# Designing a minibinder against a PEP-CTERM protein

The target is a PEP-CTERM sorting domain-containing protein from Cyanobacteriota.

Target sequence: MMNSTLVRHSTLLAGVVTAISLSILTDTANAATIVNGGFETGNFSGWTLVNQPGGSGNWFVTSGSVSPQSAHSIPLPTEGTKFAVTDQSGPGSHVLFQDISLEAGFQHILSFNWIAENWDGRGLFNPGTMNQNTRPNQQFRIDLVPVGFTNWFAPSSSAGILTNILAPVAQNAPVNQWNNLTFDLTPWAGSTVRLAFREVDNQWFFNAGVDQVKIASTPVSVPEPNSTLGLFVLGSLGIGAIAKRKLNKKNQDDNLN

Starting binder, 63 residues: SKKERVETLIRKARAELDKGNHILAGASGGDDPEYVIDQLEIFRKSFGETLEKLIATLKEPDD

Here is the predicted structure of the unmutated complex.
Amino acid sequence: MMNSTLVRHSTLLAGVVTAISLSILTDTANAATIVNGGFETGNFSGWTLVNQPGGSGNWFVTSGSVSPQSAHSIPLPTEGTKFAVTDQSGPGSHVLFQDISLEAGFQHILSFNWIAENWDGRGLFNPGTMNQNTRPNQQFRIDLVPVGFTNWFAPSSSAGILTNILAPVAQNAPVNQWNNLTFDLTPWAGSTVRLAFREVDNQWFFNAGVDQVKIASTPVSVPEPNSTLGLFVLGSLGIGAIAKRKLNKKNQDDNLN
Amino acid sequence: SKKERVETLIRKARAELDKGNHILAGASGGDDPEYVIDQLEIFRKSFGETLEKLIATLKEPDD
């Protein structure tokens, strides 16, 4: 993760303003990164899989149209040639997650495409847990959790999460269409969080899918403090060439990353 | 192609048989009868439809 920060001085009056140039906070390309968010590697590189023991099925990387294990009709990828989908024949609960570092000073907008399709013509079932042994259960949800969270199959699906990003959906039939969701992760800027895609099924066949997991990060505009301008002005007027001493502020305060 | 459609239908039929095995194992293990009946009814309908489609596809002329 990278930051290129650094810099400079004063000028006269205007130089400092340029130095806020946009303070170039605007230029960091690595403020947050999702690795392999489109699954085009053909595998789960960058992701971690967790399956409830004793269950059936998994997450798979697929080219679409036919689900990998149960051969149900699923859509093609939204972009590229691959996406991630769950499939199982018996009860199963499956997690796909990645830890994401969110640099301070940025707005971070998560986006992804998702599907959740069952194949018996009924709605989905949410008994409040992602445990494959609690019946009836058939749901897909997306949560932000703390790094180090492992309590995936506890009696309460929301215990210990930071926030729910996608609430469990109710669907009656496959729609064979991707849904787009965006979610503001900015409240967690300055920390590392765990983004988790969670699916459970102990009913008839069910496919949950995700593609194109991305974060768009833009600098938050920060007005220059008046006292900073005042210091530069005083420095250049009152003391002659001492303006450079005030640069400490620019060079050292990379605070919060 | 006919071959690909037959293979897909066979995979679906085999997955449905695996689901049926899970339902029956659960019944033997004491699952709620209403749950077992519900799942068996879905199995009967879905597997029957898959077999009908597989049989019809096998009867098509070769690609």

The target's site consists mostly of loops: V66 to H72, S89 to P91, N202 to F205, and a charged patch of D120, R122 and R135. The binder meets it with two helices and their connecting loop. Helix 1 supplies the mutated positions from 8 to 23, the loop supplies 31, and helix 2 supplies those from 35 to 53.

All structures and effects here are computed predictions, not measurements. Each mutant is built from and compared with the working design, the best so far.

## Helix 1 and the loops it faces

Problem: Do R11->G, E16->R and D31->S leave the starting binder's predicted affinity intact?

Solution: No, it drops sharply. The mutations remove side chains that hydrogen-bond to the target's P68 backbone, rest on F205 and form a salt bridge with R135, respectively. The mutant cannot be placed reliably, so the cause is uncertain.

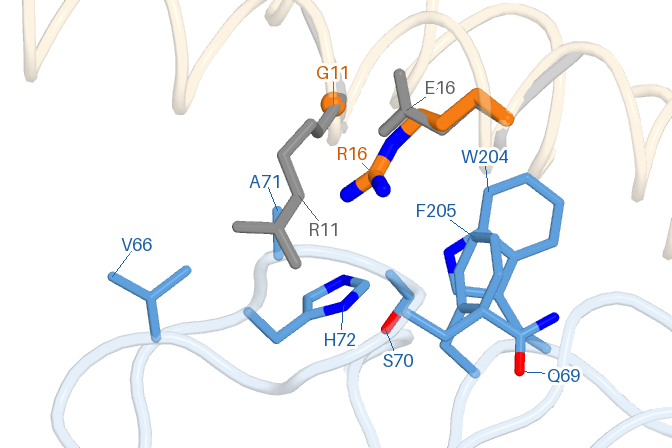
E16->R and R11->G overlaid on the earlier pose near target A71, W204 and F205, with old side chains gray, new ones orange and target residues blue. Throughout, dashed lines are the polar contacts of just the one model drawn; the text counts only contacts that most of the models share.

Problem: Is the R11->Y, A15->Q, D18->Y mutant predicted to bind more strongly or more weakly?

Solution: Far more weakly, again without a trustworthy pose. Binder A15 normally sits against target S70 and F205, and D18 against S89. Larger replacements may crowd these loops.

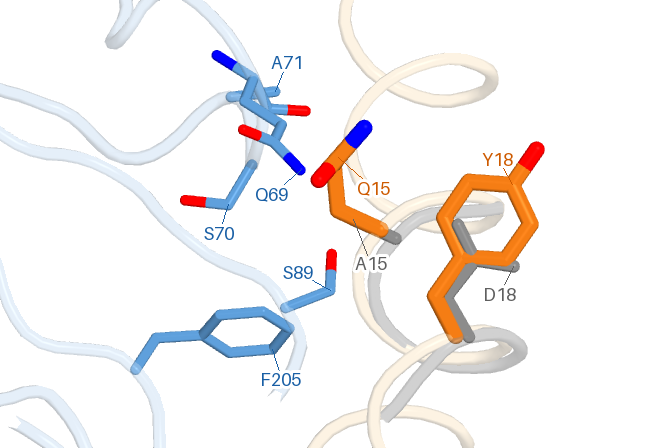
A15->Q and D18->Y overlaid on the earlier pose near target S70, S89 and F205.

Problem: Do E16->A, K19->W and H22->M reduce predicted affinity?

Solution: No, they raise it, and this mutant becomes the working design. Binder K19 hydrogen-bonded to the backbone of target S89 and Q203. W19 instead spreads across Q88 to P91, N202, W204 and F205, plausibly gaining by burying its broad ring between the loops. Binder position 16 moves its contact from F205 to W204, and M22 keeps P91 but leaves G90. No mutation is tested alone.

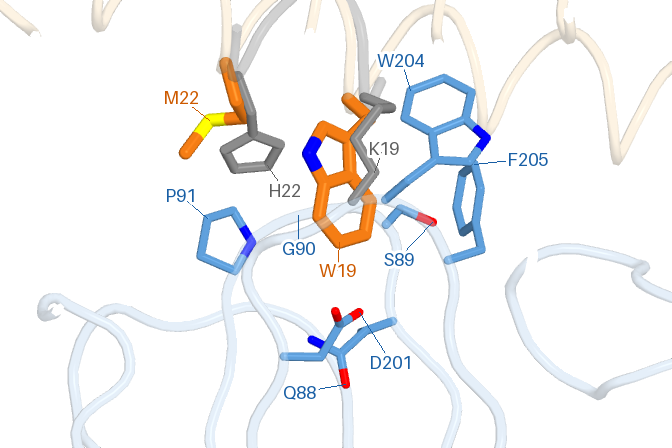
K19->W and H22->M beside target S89, P91, W204 and F205.

## Contacts along both helices

Problem: Is predicted affinity intact after A16->E, Y35->W and K53->E?

Solution: Yes, and the working design stays. Binder W35 rests on target R135 as tyrosine did, though the hydrogen bond to the N202 backbone disappears. An aromatic face seems sufficient here. E16 touches W204 and F205, while position 53 has no lasting target contact.

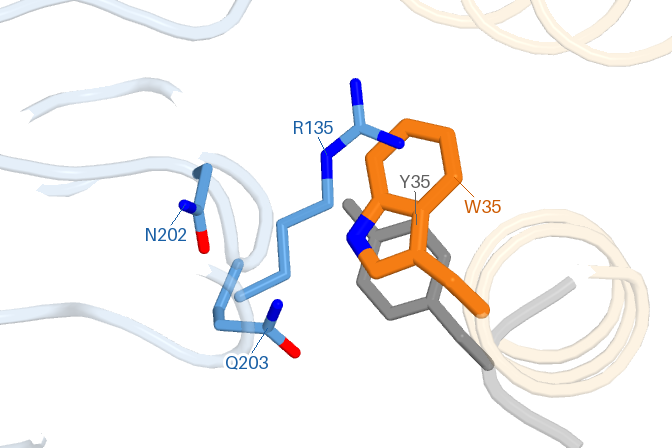
Y35->W near target R135, N202 and Q203.

Problem: Is the R11->L, K12->L, E41->R mutant a stronger or weaker predicted binder?

Solution: Neither; it is about on par and is not kept. Binder L11 loses arginine's hydrogen bonds to the target's S67 and P68 backbone and only grazes S70 and A71. L12 adds A71 to its H72 contact, perhaps compensating. Position 41 stays clear of the target.

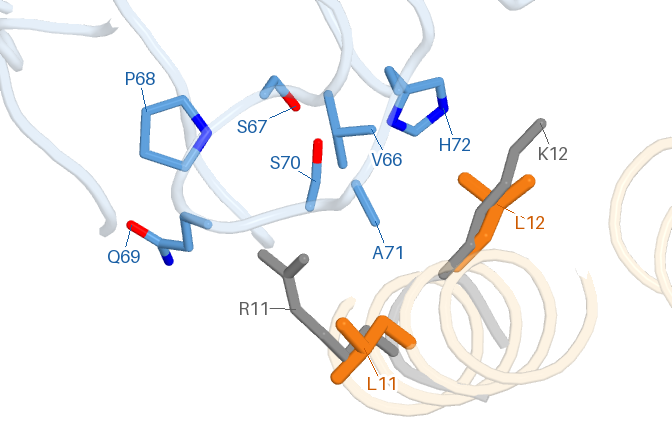
R11->L and K12->L along target V66 to H72.

Problem: Do R11->E, D18->N and Q39->R lower predicted affinity?

Solution: Yes, greatly. Binder E11 loses hold of the target, and R39 trades a hydrogen bond with Q203 for contact with W204. N18 settles against S89, but the pose shifts and helix 1 loses contacts with V66 and H72, suggesting a poorer overall fit.

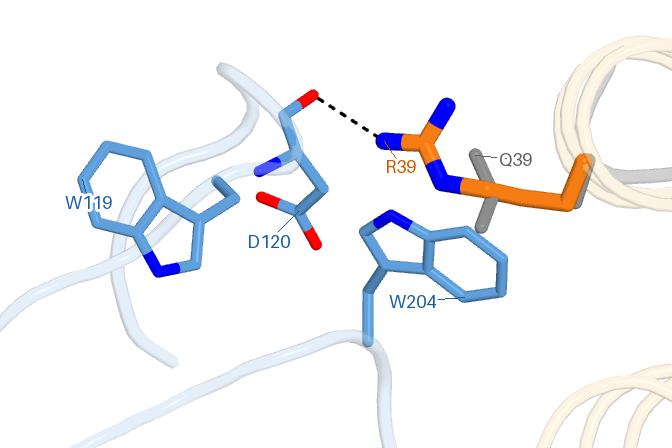
Q39->R near target W119, D120 and W204, with the old binder overlaid on the new pose.

Problem: Do R11->Y, D31->A and Y35->H preserve predicted affinity?

Solution: No, it falls steeply. Binder Y11 exchanges its backbone partners for contact with target Q69. A31 cannot pair with R135, and the smaller H35 still touches R135 but loses the N202 hydrogen bond. A looser grip around that arginine is a plausible cause.

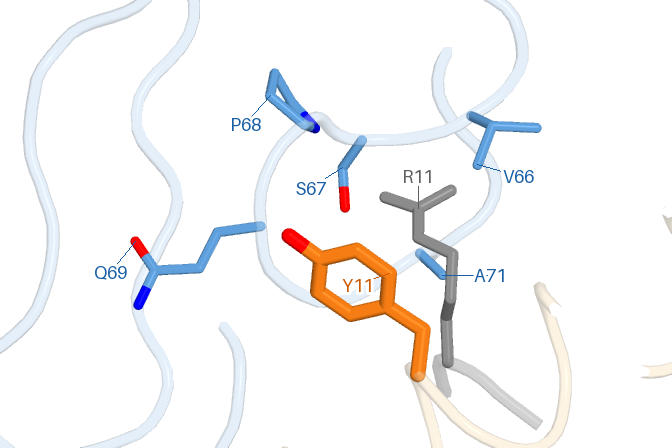
R11->Y beside target S67, P68, Q69 and A71.

Problem: Does the A16->E, F43->I, S46->T mutant bind more strongly or more weakly in the prediction?

Solution: Neither, so the working design stands. All three new side chains touch target W204, although binder position 46 loses its hydrogen bond to it and Q39 leaves Q203. An aliphatic group appears adequate at 43.

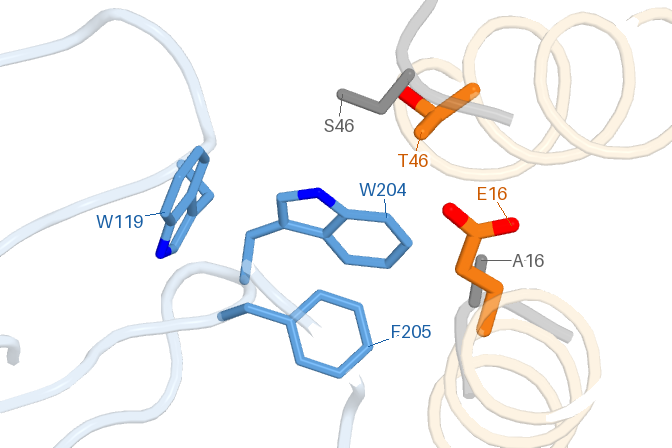
A16->E and S46->T near target W204 and F205.

## The target's charged patch and the S89 loop

Problem: Do A15->I, D31->E and E41->R reduce predicted affinity?

Solution: Yes, by a wide margin. Binder I15 adds target S89 to its neighbors, E31 retains the R135 salt bridge, R41 remains uninvolved, and R11 loses its bond to S67. These contacts hardly explain the drop. Isoleucine may be too bulky, or the longer acid may strain the binder's loop.

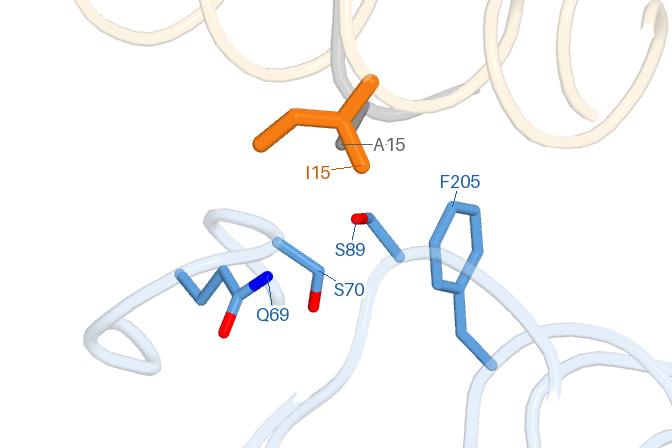
A15->I among target S70, S89 and F205.

Problem: Is predicted affinity intact with W19->Y, D31->Q and D38->S?

Solution: No, it is much lower. Binder Y19 hydrogen-bonds to the backbone of target S89 and W204 but gives up Q88 and N202. Neutral Q31 only hydrogen-bonds to and rests on R135, and S38 loses R122 altogether. Removing both salt bridges probably outweighs the new bonds.

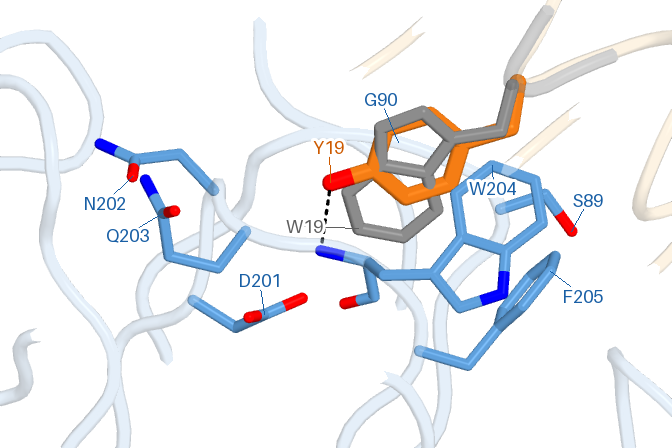
W19->Y near target S89, N202, W204 and F205.

Problem: Is the D18->L, M22->W, S46->I mutant a stronger or weaker predicted binder?

Solution: Weaker. Binder L18 presses on target S89 and W22 covers G90 and P91, but I46 cannot hydrogen-bond to W204. Elsewhere, contacts from T8 to V66, A16 to W204 and Y35 to N202 disappear. The added bulk may unseat the helices.

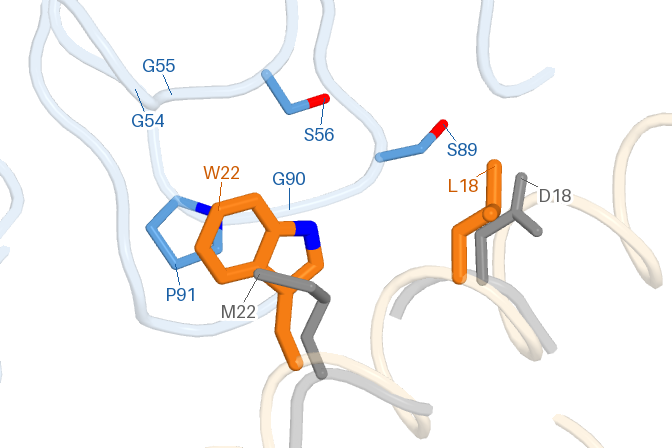
M22->W and D18->L near target S89, G90 and P91.

## Around the target's W204 and V66

Problem: Do W19->Y, Q39->F and S46->D reduce predicted affinity?

Solution: Yes, they do. Binder Y19 hydrogen-bonds to target D201 but leaves P91 and N202. F39 trades the Q203 hydrogen bond for packing against D120, Q203 and W204, while D46 loses the bond to W204. Both Y19 mutants lose ground, hinting that tryptophan fills this space better.

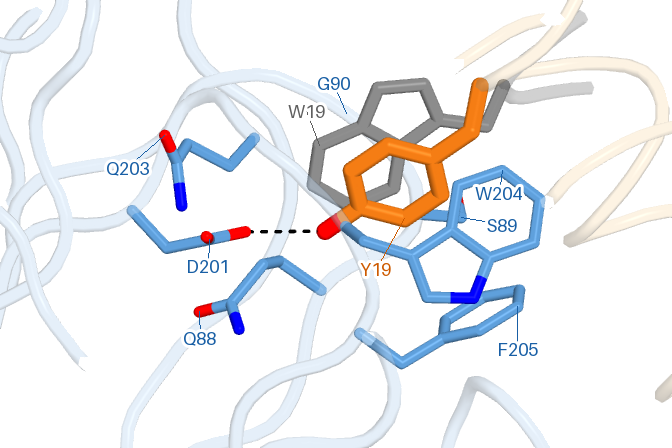
W19->Y near target Q88, D201, W204 and F205.

Problem: Do T8->L, E41->D and F43->M leave predicted affinity intact?

Solution: Yes, with no gain to carry forward. Binder L8 touches target V66 as threonine did, M43 takes over the W204 contact, and D41 stays off the interface. These positions seem tolerant of such swaps.

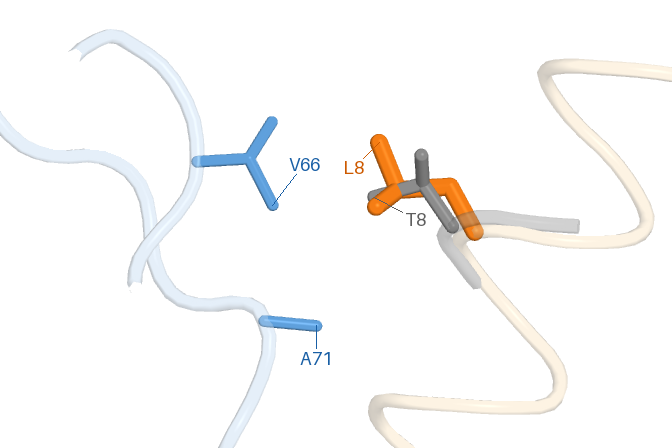
T8->L near target V66 and A71.

Problem: Is the M22->H, Q39->M, K53->E mutant predicted to be stronger or weaker?

Solution: Stronger, and it becomes the working design. Binder M39 gives up the hydrogen bond to target Q203 but lies against both Q203 and W204, where a flexible nonpolar chain plausibly fits well. Restored H22 regains G90, Y35 picks up P136, and I42 reaches R122. E53 makes no lasting contact, so positions 22 and 39 are the likelier contributors.

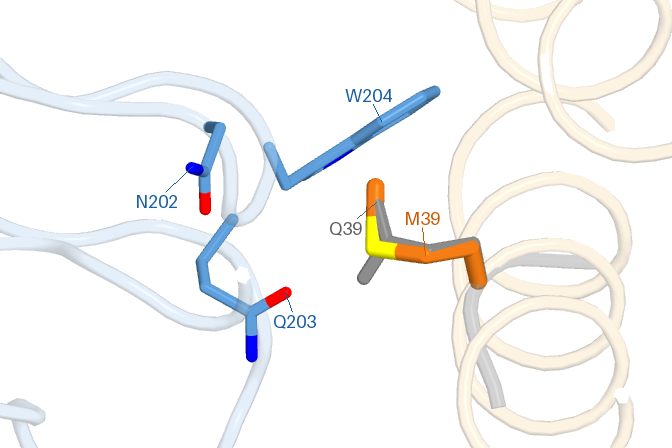
Q39->M beside target N202, Q203 and W204.

## Where the helices meet the target's loops

Problem: Do A16->P, D31->E and I42->K lower predicted affinity?

Solution: Yes, severely. Binder K42 forms a salt bridge with target D120 but brings positive charge close to R122, where isoleucine packed. P16 swaps W204 for F205, and proline probably distorts helix 1, which loses contacts with V66, S67 and H72. E31 again keeps its R135 salt bridge.

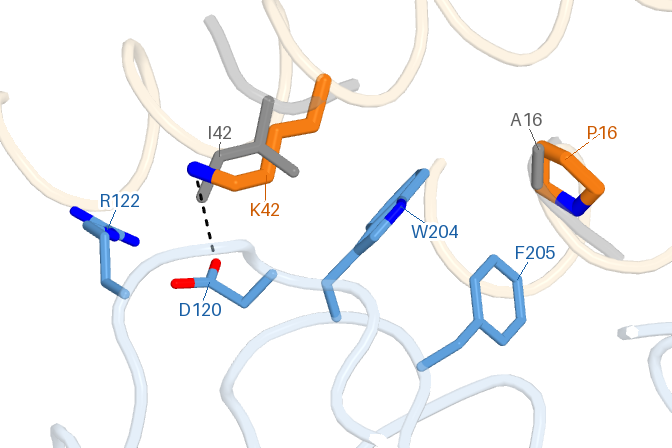
I42->K and A16->P near target D120, R122, W204 and F205.

Problem: Does predicted affinity hold up under R11->M, A15->S and A16->E?

Solution: Yes, it is about unchanged, and the working design remains. Binder M11 replaces backbone hydrogen bonds with packing on target Q69 and A71. S15 keeps alanine's contacts and adds a hydrogen bond to S89, consistent with a space suited to small residues. E16 again touches W204 and F205.

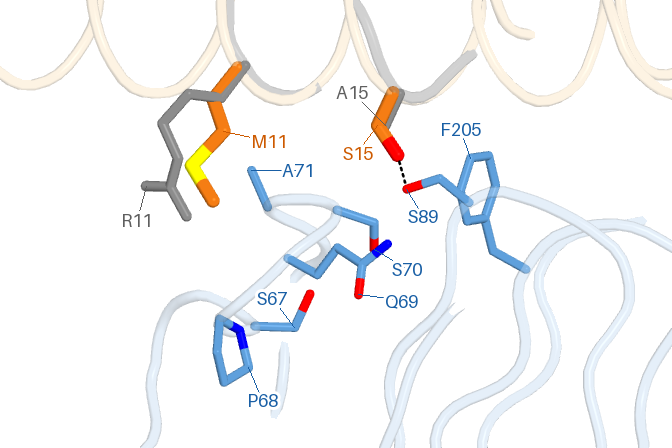
R11->M and A15->S near target Q69, A71, S89 and F205.

Problem: Is the I23->V, Y35->E, F43->H mutant a stronger or weaker predicted binder?

Solution: Far weaker. Binder E35 loses tyrosine's contacts with target R135, P136 and N202, and forms no salt bridge in return. The missing ring is a likely cause. V23 also loses a faint W204 contact, and H43 puts a more polar group against W204 and F205.

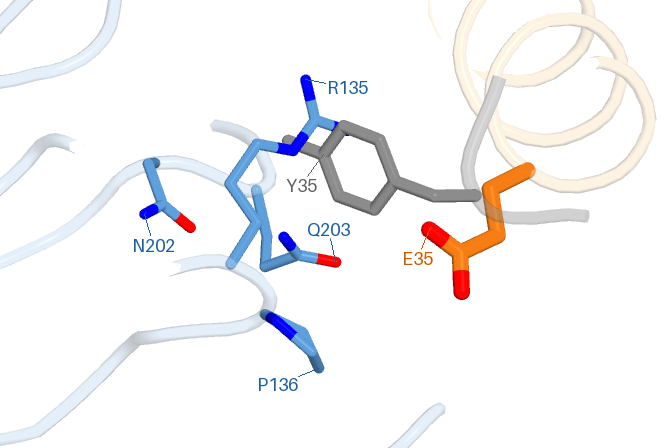
Y35->E near target R135, P136 and N202.

Problem: Do A16->K, M39->I and S46->A reduce predicted affinity?

Solution: Yes, substantially. Binder I39 leaves target Q203 and W204 for R122, suggesting that its branched shape cannot follow methionine's path. A46 loses its hydrogen bond and only brushes W204. K16 touches W204 and F205, without evident benefit.

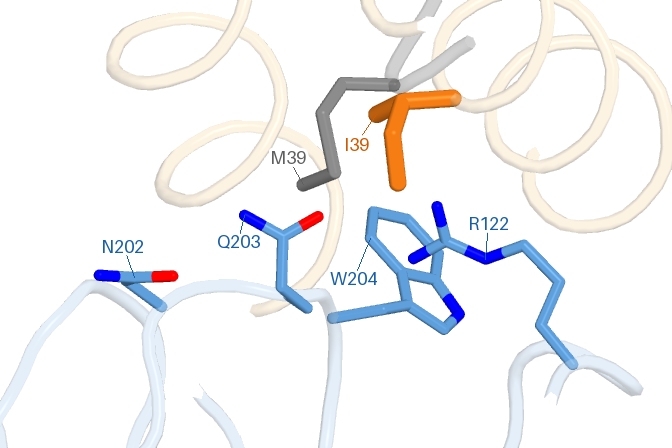
M39->I near target R122, Q203 and W204.

## What this target wants

The best design carries E16->A, K19->W, Q39->M and K53->E, with H22 restored. It has a confidently modelled interface and is predicted to bind far better than the start.

Final sequence: SKKERVETLIRKARAALDWGNHILAGASGGDDPEYVIDMLEIFRKSFGETLEELIATLKEPDD

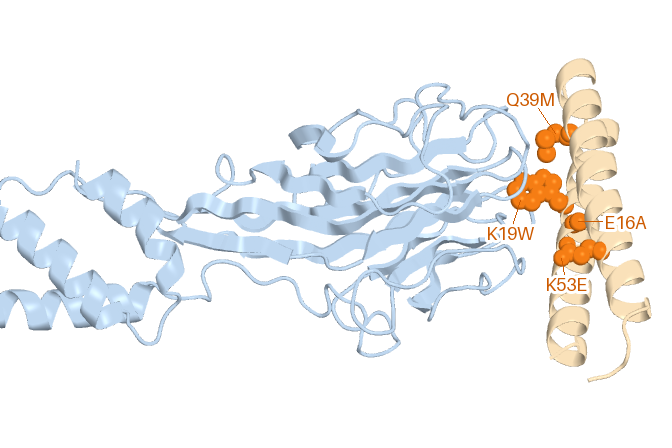
The final complex, with the target pale blue, the binder pale orange and side chains that differ from the start as orange spheres.

Because mutations come in groups, these preferences are inferences. The predictions favor surrounding the target's W204 with mostly nonpolar side chains: tryptophan at binder position 19, bridging to the S89 loop, methionine at 39, isoleucine at 42, and phenylalanine, isoleucine or methionine at 43. Position 46 suits a small hydroxyl side chain, serine or threonine.

At the charged patch, they favor binder D31 and D38 opposite target R135 and R122, with tyrosine or tryptophan at 35 lying on R135. Every mutant that replaces D31 fares far worse, even when glutamate preserves the salt bridge.

Along helix 1, they favor alanine or serine at 15, alanine or glutamate at 16, and histidine at 22 against target G90 and P91. Position 11 accepts arginine, leucine or methionine. Positions 41 and 53 stay outside the interface.

The predictions argue against added bulk at 15 or 18, proline or positive charge at 16, lysine at 42 beside target R122, and losing the large aromatic ring at 19 or 35.